The target is a bacterial alpha/beta hydrolase: MNVLILPGIGNSGQDHWQSHWEQTNSNYSRVNQSDWDNPSCADWIASLEDSVKRSGTDTILVAHSLACLLVSHWAAQTKLQIKAALLVAVPNPKGPAFPTQTIGFDPVPMQRLPFKSKVIASTNDPYGGVAYAEECAAIWGSNLVNIGAAGHINSASGLGTWPEGYRLLQQLKAD

The starting design is a 64-residue minibinder: SMADLVDQSEEGRERAILLEELAVVHNKRFPPLTDKEIYEKFKELTLDYIRVLIKDFGSGKLEI

Co-folded model of the target and the binder:
């Protein structure tokens, strides 16, 4: 079982729960992107495809923010198979706070994901609220989990190792 | 000014203060917007959403 860590815009810094998980688990690795600050969906899909090809079918994706949209776009065109995806803090590309430096993430593919998934939402996420996360989860066929007021579920949220999120990942692995 | 764009309630005055703070942190890392453009872009957000944006945009890195 391999876990691929998928940060959003700006990568995930040392205080991000994704970085803590990567540091404490030898089977977790981060998918690198050539431009963390001006994401191209086509380029990010190519990096993810290559990483999944090397990782194999016994793979779980752990995506934060923009990377949730990446997973939906990748899933719509890949022939590779994975076990599941944890999709944390899905941003709304039509929302007022969505960064303008991205290319190719809108429109979001509105089709069922061909693997198990959980969408994790925060009630005060200004990039994408619970209603948007619920809509995405319904279309993607994901279980929705609302964790309350956790901001954008990033370093600024102060989650540390985020034990609640780690338990949700373990549940997804067991299903 | 931002104070001229909001209502005169306690919430409106707090909104003006927060949107002024948001404009400062926004304009340091994104193409600059005027106070009116900041207001029009973010006026539908709750005060709590605006506080989260200020913290995110004001941090040493974006994680979006």

The site consists mostly of target loops. Pro96, Ala97, Pro99, Pro126 and Tyr127 offer largely nonpolar surface, while the stretches from Gly8 to His16 and Gly151 to Ala156 supply hydrogen-bonding groups. The binder meets them mainly with its third helix and C-terminal tail. Nothing here has been measured: all structures and effects on binding are computed predictions. Each candidate is made from, and compared with, the best design so far, called the baseline.

## Candidate 1: K55D and I64F

Binder Lys55 rests on target Ala156 and hydrogen-bonds to its backbone. Binder Ile64 contacts target Ile9, Pro99 and Tyr127, sharing a backbone hydrogen bond with Ile9. With both mutated, the candidate ranks lower. Phe64 additionally reaches target Leu66, Pro91 and Phe98, but Asp55 has no lasting partner, a loss that may outweigh the added packing.

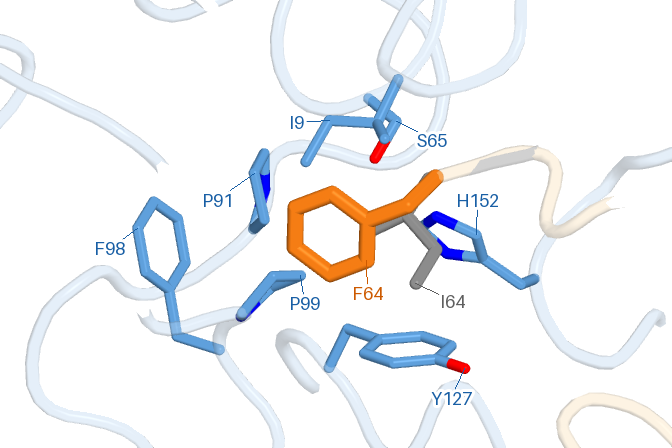
I64F near target Ile9, Phe98 and Tyr127, with the old side chain gray, the new one orange and target residues blue. These views use one predicted model apiece and draw its polar contacts as dashes; only those that persist from model to model count as bonds in the text.

## Candidate 2: L53Q

Leu53, on the binder's third helix, lies against target Ala97, Pro126 and Tyr127. Glutamine is strongly disfavored by the calculation. No reliable binding arrangement emerges, plausibly because a polar amide is costly to bury against this nonpolar patch.

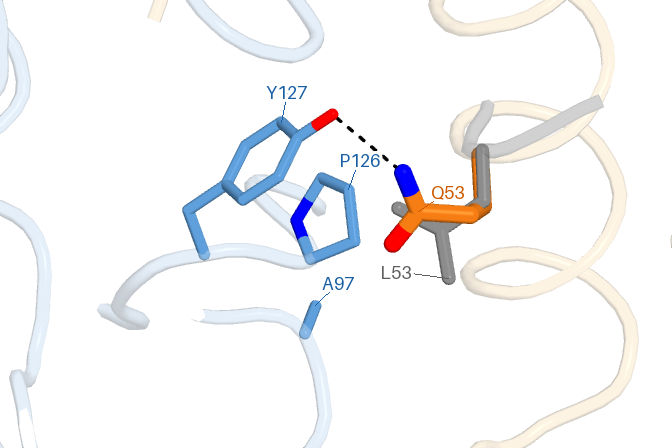
L53Q beside target Ala97, Pro126 and Tyr127.

## Candidate 3: K41I and I64L

Lys41, on the binder's second helix, grazes target Pro96, while binder Ile64 contacts target Ile9, Pro99 and Tyr127. The pair of mutations is predicted to impair binding severely. Ile41 settles on Pro96, but Leu64 trades packing against Ile9 for target His152. Leucine's different branching may fit poorly, although neither mutation is isolated.

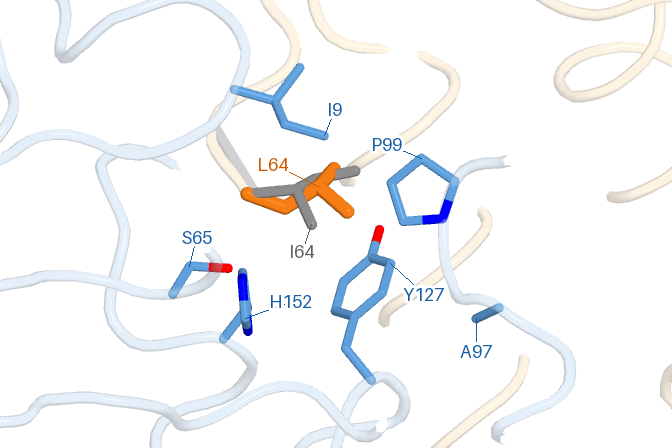
I64L among target Ile9, Pro99, Tyr127 and His152.

## Candidate 4: E63I

In the binder's tail, Glu63 hydrogen-bonds to target Gly13 and Ser155, lies against His16, and bonds through its backbone to Asn154. Isoleucine here ranks far lower. It engages only Asn154, and a new backbone bond from binder Ile64 to target Ser65 does not compensate. The likely cost is that a hydrocarbon cannot replace the carboxylate's hydrogen bonds.

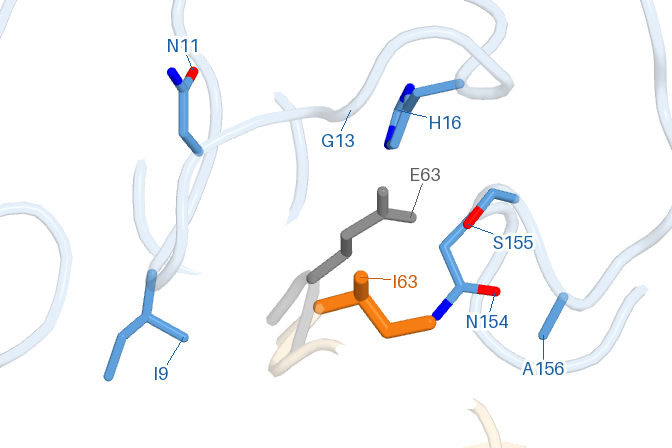
E63I with target Gly13, His16, Asn154 and Ser155.

## Candidate 5: L53V and I64F

Binder Leu53 covers target Ala97, Pro126 and Tyr127, and binder Ile64 meets target Ile9, Pro99 and Tyr127. These mutations are predicted to destabilize the complex greatly. Phe64 keeps the same partners, whereas Val53 no longer reaches Ala97. Valine's shorter reach and weaker preference for helices may contribute, as may phenylalanine's bulk.

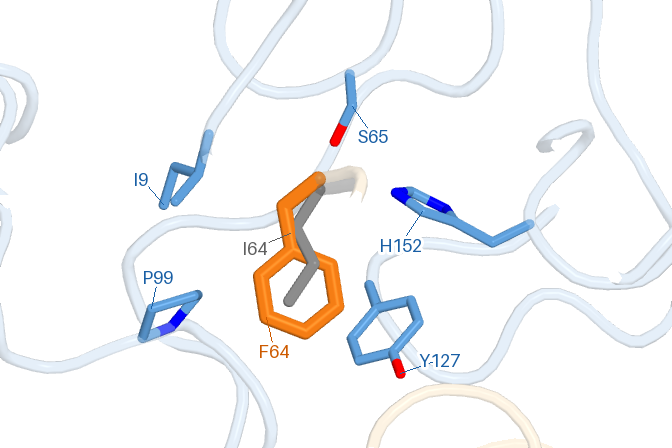
I64F beside target Ile9, Pro99 and Tyr127.

## Candidate 6: L62F and E63D

Binder Leu62 only brushes target Ile9, Gly10 and Asn11; its neighbor Glu63 engages target Gly13, His16, Asn154 and Ser155. The calculation disfavors this candidate. Phe62 now presses against Ile9 and Gly10, but Asp63 loses the Gly13 bond. Aspartate, one carbon shorter, may be unable to bridge Gly13 and Ser155.

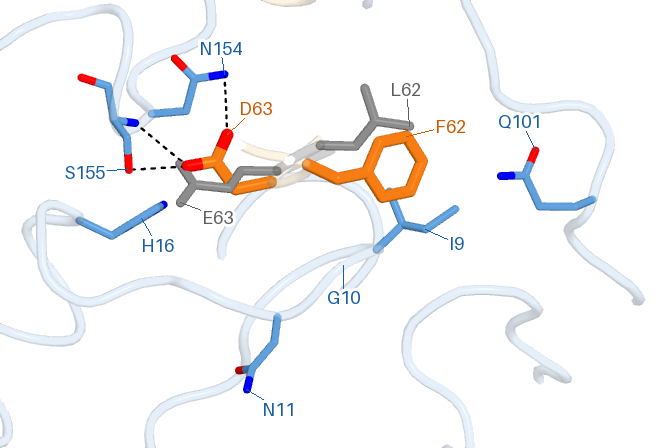
L62F and E63D near target Ile9, Gly10, Asn154 and Ser155.

## Candidate 7: K41L and F57Y

Binder Lys41 and Phe57 make only glancing contact with target Pro96 and Tyr127, respectively. Together the mutations are predicted to improve binding, and both enter the baseline. Leu41 lies across target Pro96, Ala97 and Pro126, and Tyr57 hydrogen-bonds to Tyr127. Nonpolar burial, the added hydroxyl or both could be responsible.

The binder also shifts. Its Phe30, Pro31 and Phe42 reach target Pro99, Thr100 and Pro126, respectively, while its Leu45 leaves target Pro96 and its Tyr49 leaves target Asn124 and Asp125.

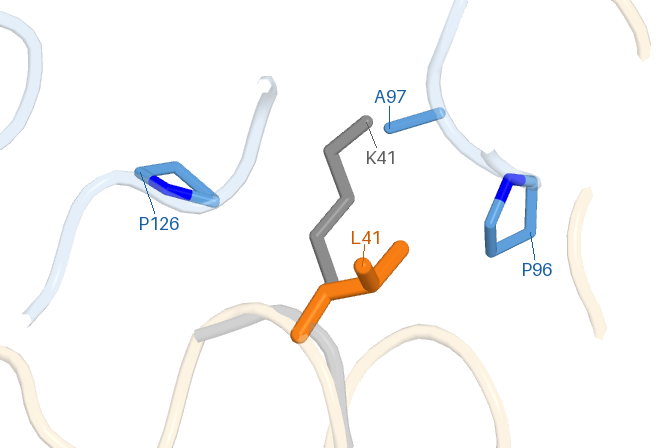
K41L near target Pro96, Ala97 and Pro126, with the old binder overlaid on the new pose.

## Candidate 8: L41D and Y49F

Binder Leu41 covers target Pro96, Ala97 and Pro126. Binder Tyr49 now contacts target Gly151, Ala156 and Ser157 and hydrogen-bonds to His152 and Asn154. Mutating both is predicted to be very harmful. Asp41 scarcely reaches Pro96, and the binder moves, placing Phe49 on target Asn124 and Pro126. A charge facing nonpolar surface and the missing hydroxyl are both plausible causes.

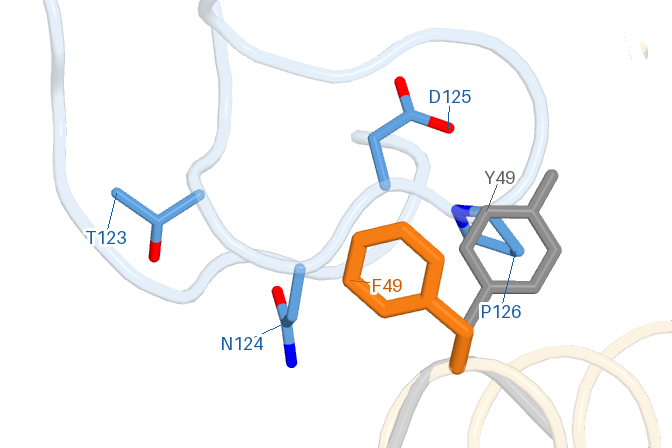
Y49F near target Asn124 and Pro126, with the old binder overlaid on the new pose.

## Candidate 9: Y49D and E63D

Binder Tyr49 lies along target Gly151 to Ser157, and binder Glu63 links that region to the target's Gly13 loop. The double aspartate candidate ranks lower. In a shifted pose, Asp49 touches only target Pro126, while Asp63 holds Asn154 and Ser155 but releases the Gly13 loop. Insufficient reach again seems a likely factor.

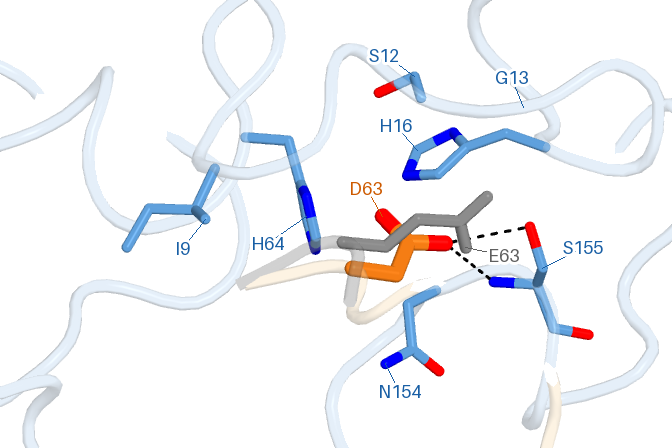
E63D with target Gly13, His16, Asn154 and Ser155.

## Candidate 10: I64N

The binder's terminal Ile64 still nestles among target Ile9, Pro99 and Tyr127. Asparagine is predicted to impair binding sharply, and the binder cannot be placed with confidence. Since the side chains are broadly similar in size, polarity in a nonpolar pocket is the probable problem.

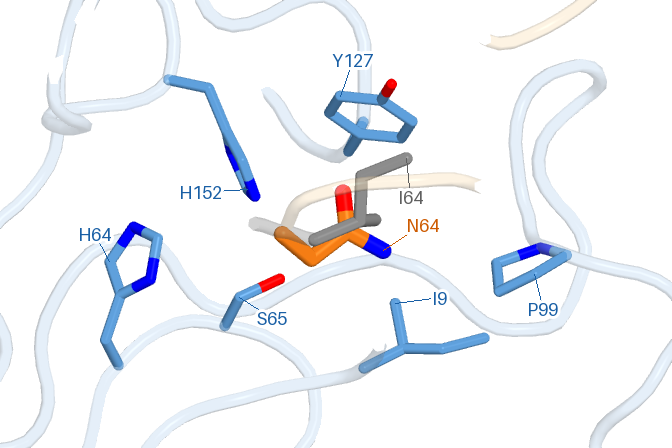
I64N among target Ile9, Pro99 and Tyr127.

## Candidate 11: L33F and K61N

Both positions lie in binder loops: Leu33 skims target Pro96 and Ala97, and Lys61 skims target Asp15 and Ser155. This candidate ranks much lower. Phe33 finds no consistent partner, Asn61 only grazes target Gly10, Ser12 and Gly13, and the pose changes. These marginal contacts do not explain so large an effect.

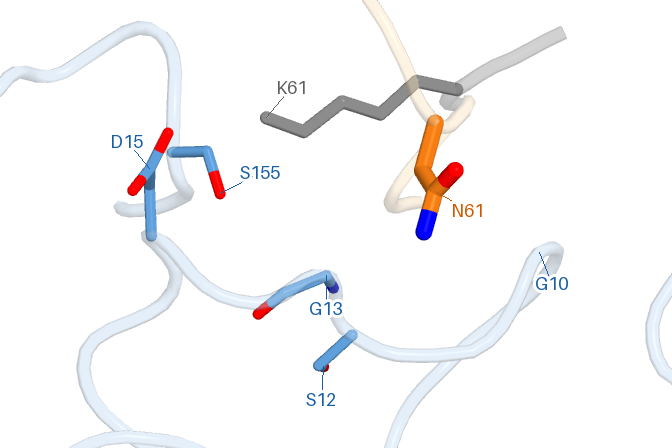
K61N near target Gly10, Ser12, Gly13 and Asp15.

## Candidate 12: R29S and L41W

Arg29, on the binder's first helix, hardly meets target Gln101, whereas binder Leu41 sits on target Pro96, Ala97 and Pro126. The calculation heavily disfavors the combination. Ser29 makes no persistent contact, and Trp41 merely brushes Pro96 as the binder moves. The indole may be too bulky for leucine's place, though R29S could also contribute.

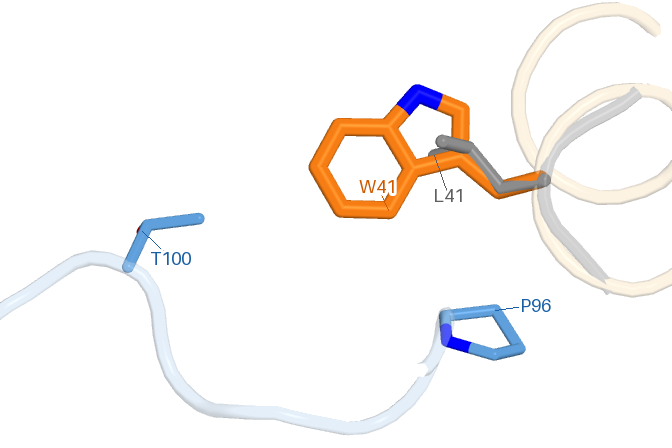
L41W near target Pro96 and Thr100, with the old binder overlaid on the new pose.

## Candidate 13: Y49Q

Binder Tyr49 rests on target Gly151, Ala156 and Ser157, with hydrogen bonds to His152 and Asn154. Glutamine is favored by the calculation, so Y49Q joins the baseline. Gln49 lies against target Asn124, Asp125 and Pro126 and hydrogen-bonds to the Asp125 backbone. The binder resettles, bringing its Phe42 and Leu45 onto target Pro96 while its Phe30 and Pro31 lose their packing. A flexible, neutral amide probably suits this loop, as tyrosine, phenylalanine and aspartate do not show that bond.

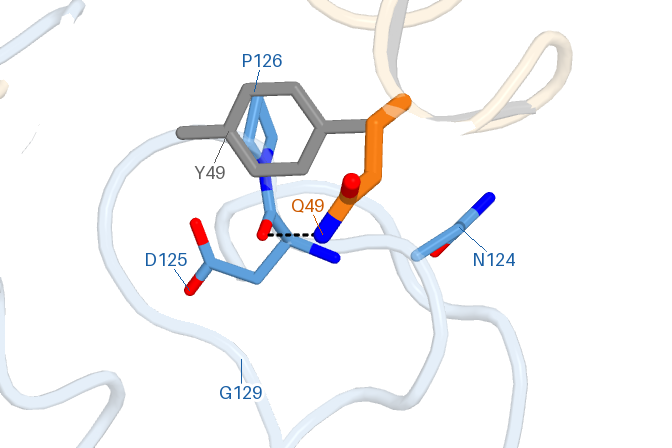
Y49Q near target Asn124, Asp125 and Pro126, with the old binder overlaid on the new pose.

## Candidate 14: Y57I

In the new baseline, binder Tyr57 only lightly touches target Ala97 and Tyr127. Isoleucine is predicted to destabilize the complex substantially. Ile57 has no stable target contact, and binder Lys61 loses its packing on target Gly10 and its salt bridge to target Asp37. The aromatic ring may therefore act indirectly, by positioning the tail.

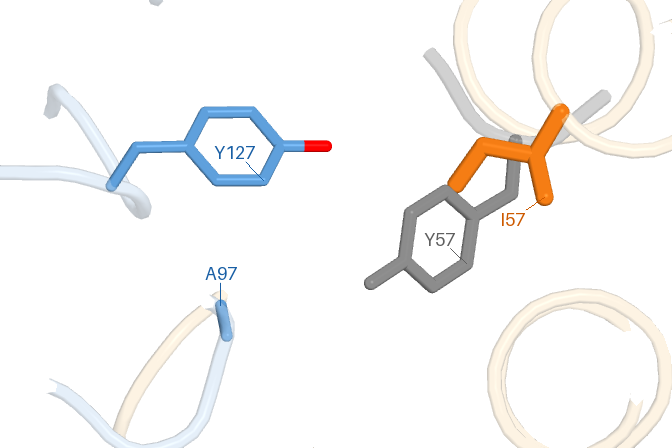
Y57I beside target Ala97 and Tyr127.

## Candidate 15: K55R

Binder Lys55 leans on target Ala156 and bonds to its backbone. Arginine is predicted to be harmless but brings no clear gain, so the baseline keeps lysine. Arg55 makes the same contacts, suggesting that either long, positive hydrogen-bond donor serves.

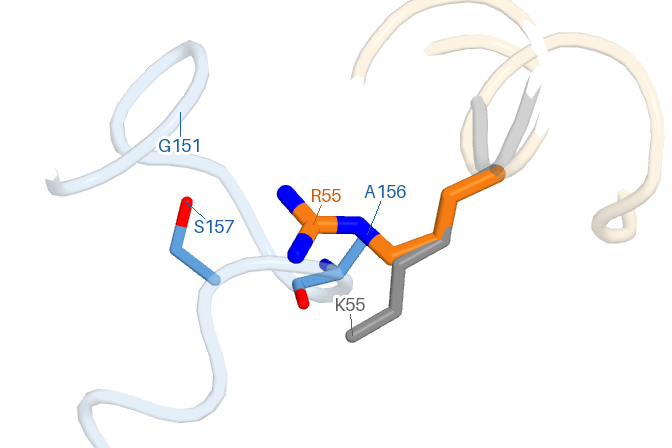
K55R near target Gly151, Ala156 and Ser157.

## Candidate 16: F42Y and I64V

Binder Phe42 contacts target Pro96 and Ala97, and binder Ile64 contacts target Ile9, Pro99 and Tyr127. The candidate ranks about level with the baseline and is not carried forward. Tyr42 loses Ala97. Val64 gives up packing on Ile9 but adds backbone hydrogen bonds to target Ser65 and Leu66, so gains and losses may cancel.

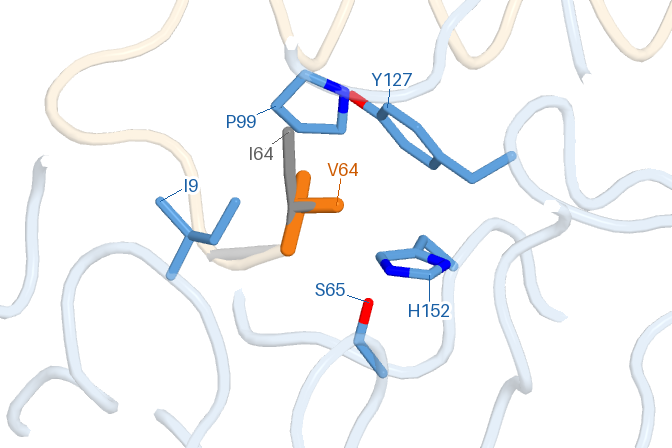
I64V among target Ile9, Ser65, Pro99 and Tyr127.

## What the predictions favor

The best design carries K41L, Y49Q and F57Y and ranks far higher than the start: SMADLVDQSEEGRERAILLEELAVVHNKRFPPLTDKEIYELFKELTLDQIRVLIKDYGSGKLEI

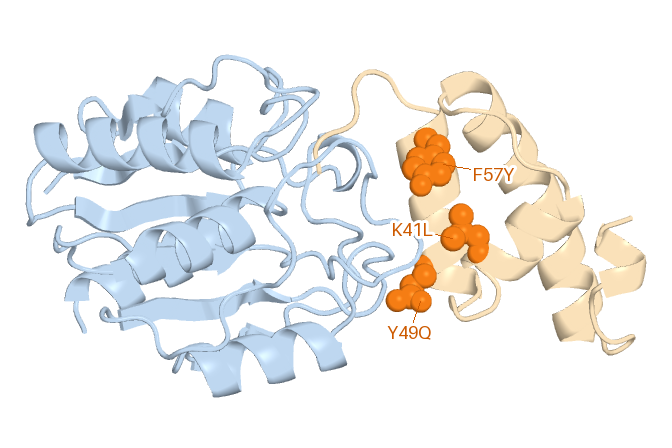
The final complex, with the target pale blue, the binder pale orange and side chains that differ from the start as orange spheres.

The predictions favor nonpolar cover for target Pro96, Ala97, Pro126 and Tyr127, supplied by binder Leu53 together with Leu41, Phe42, Leu45 and Val52. Binder position 64 appears to want a compact, beta-branched hydrophobic residue: isoleucine, or perhaps valine.

Around this core, they favor polar side chains of suitable reach. Binder Gln49 bonds to the target's Asp125 backbone, binder Glu63 bridges target Gly13 and Ser155, and lysine or arginine at 55 meets target Ala156. Binder Asp56 bonds to target Tyr127 and Asn154, though it is never varied. Tyrosine is preferred to isoleucine at binder position 57 despite little direct contact.

The clearest things to avoid in the binder are polar amides at 53 or 64 and isoleucine at 57 or 63. Paired mutations also argue, less certainly, against aspartate at 41, 49, 55 or 63, tryptophan at 41, valine at 53, and leucine or phenylalanine at 64.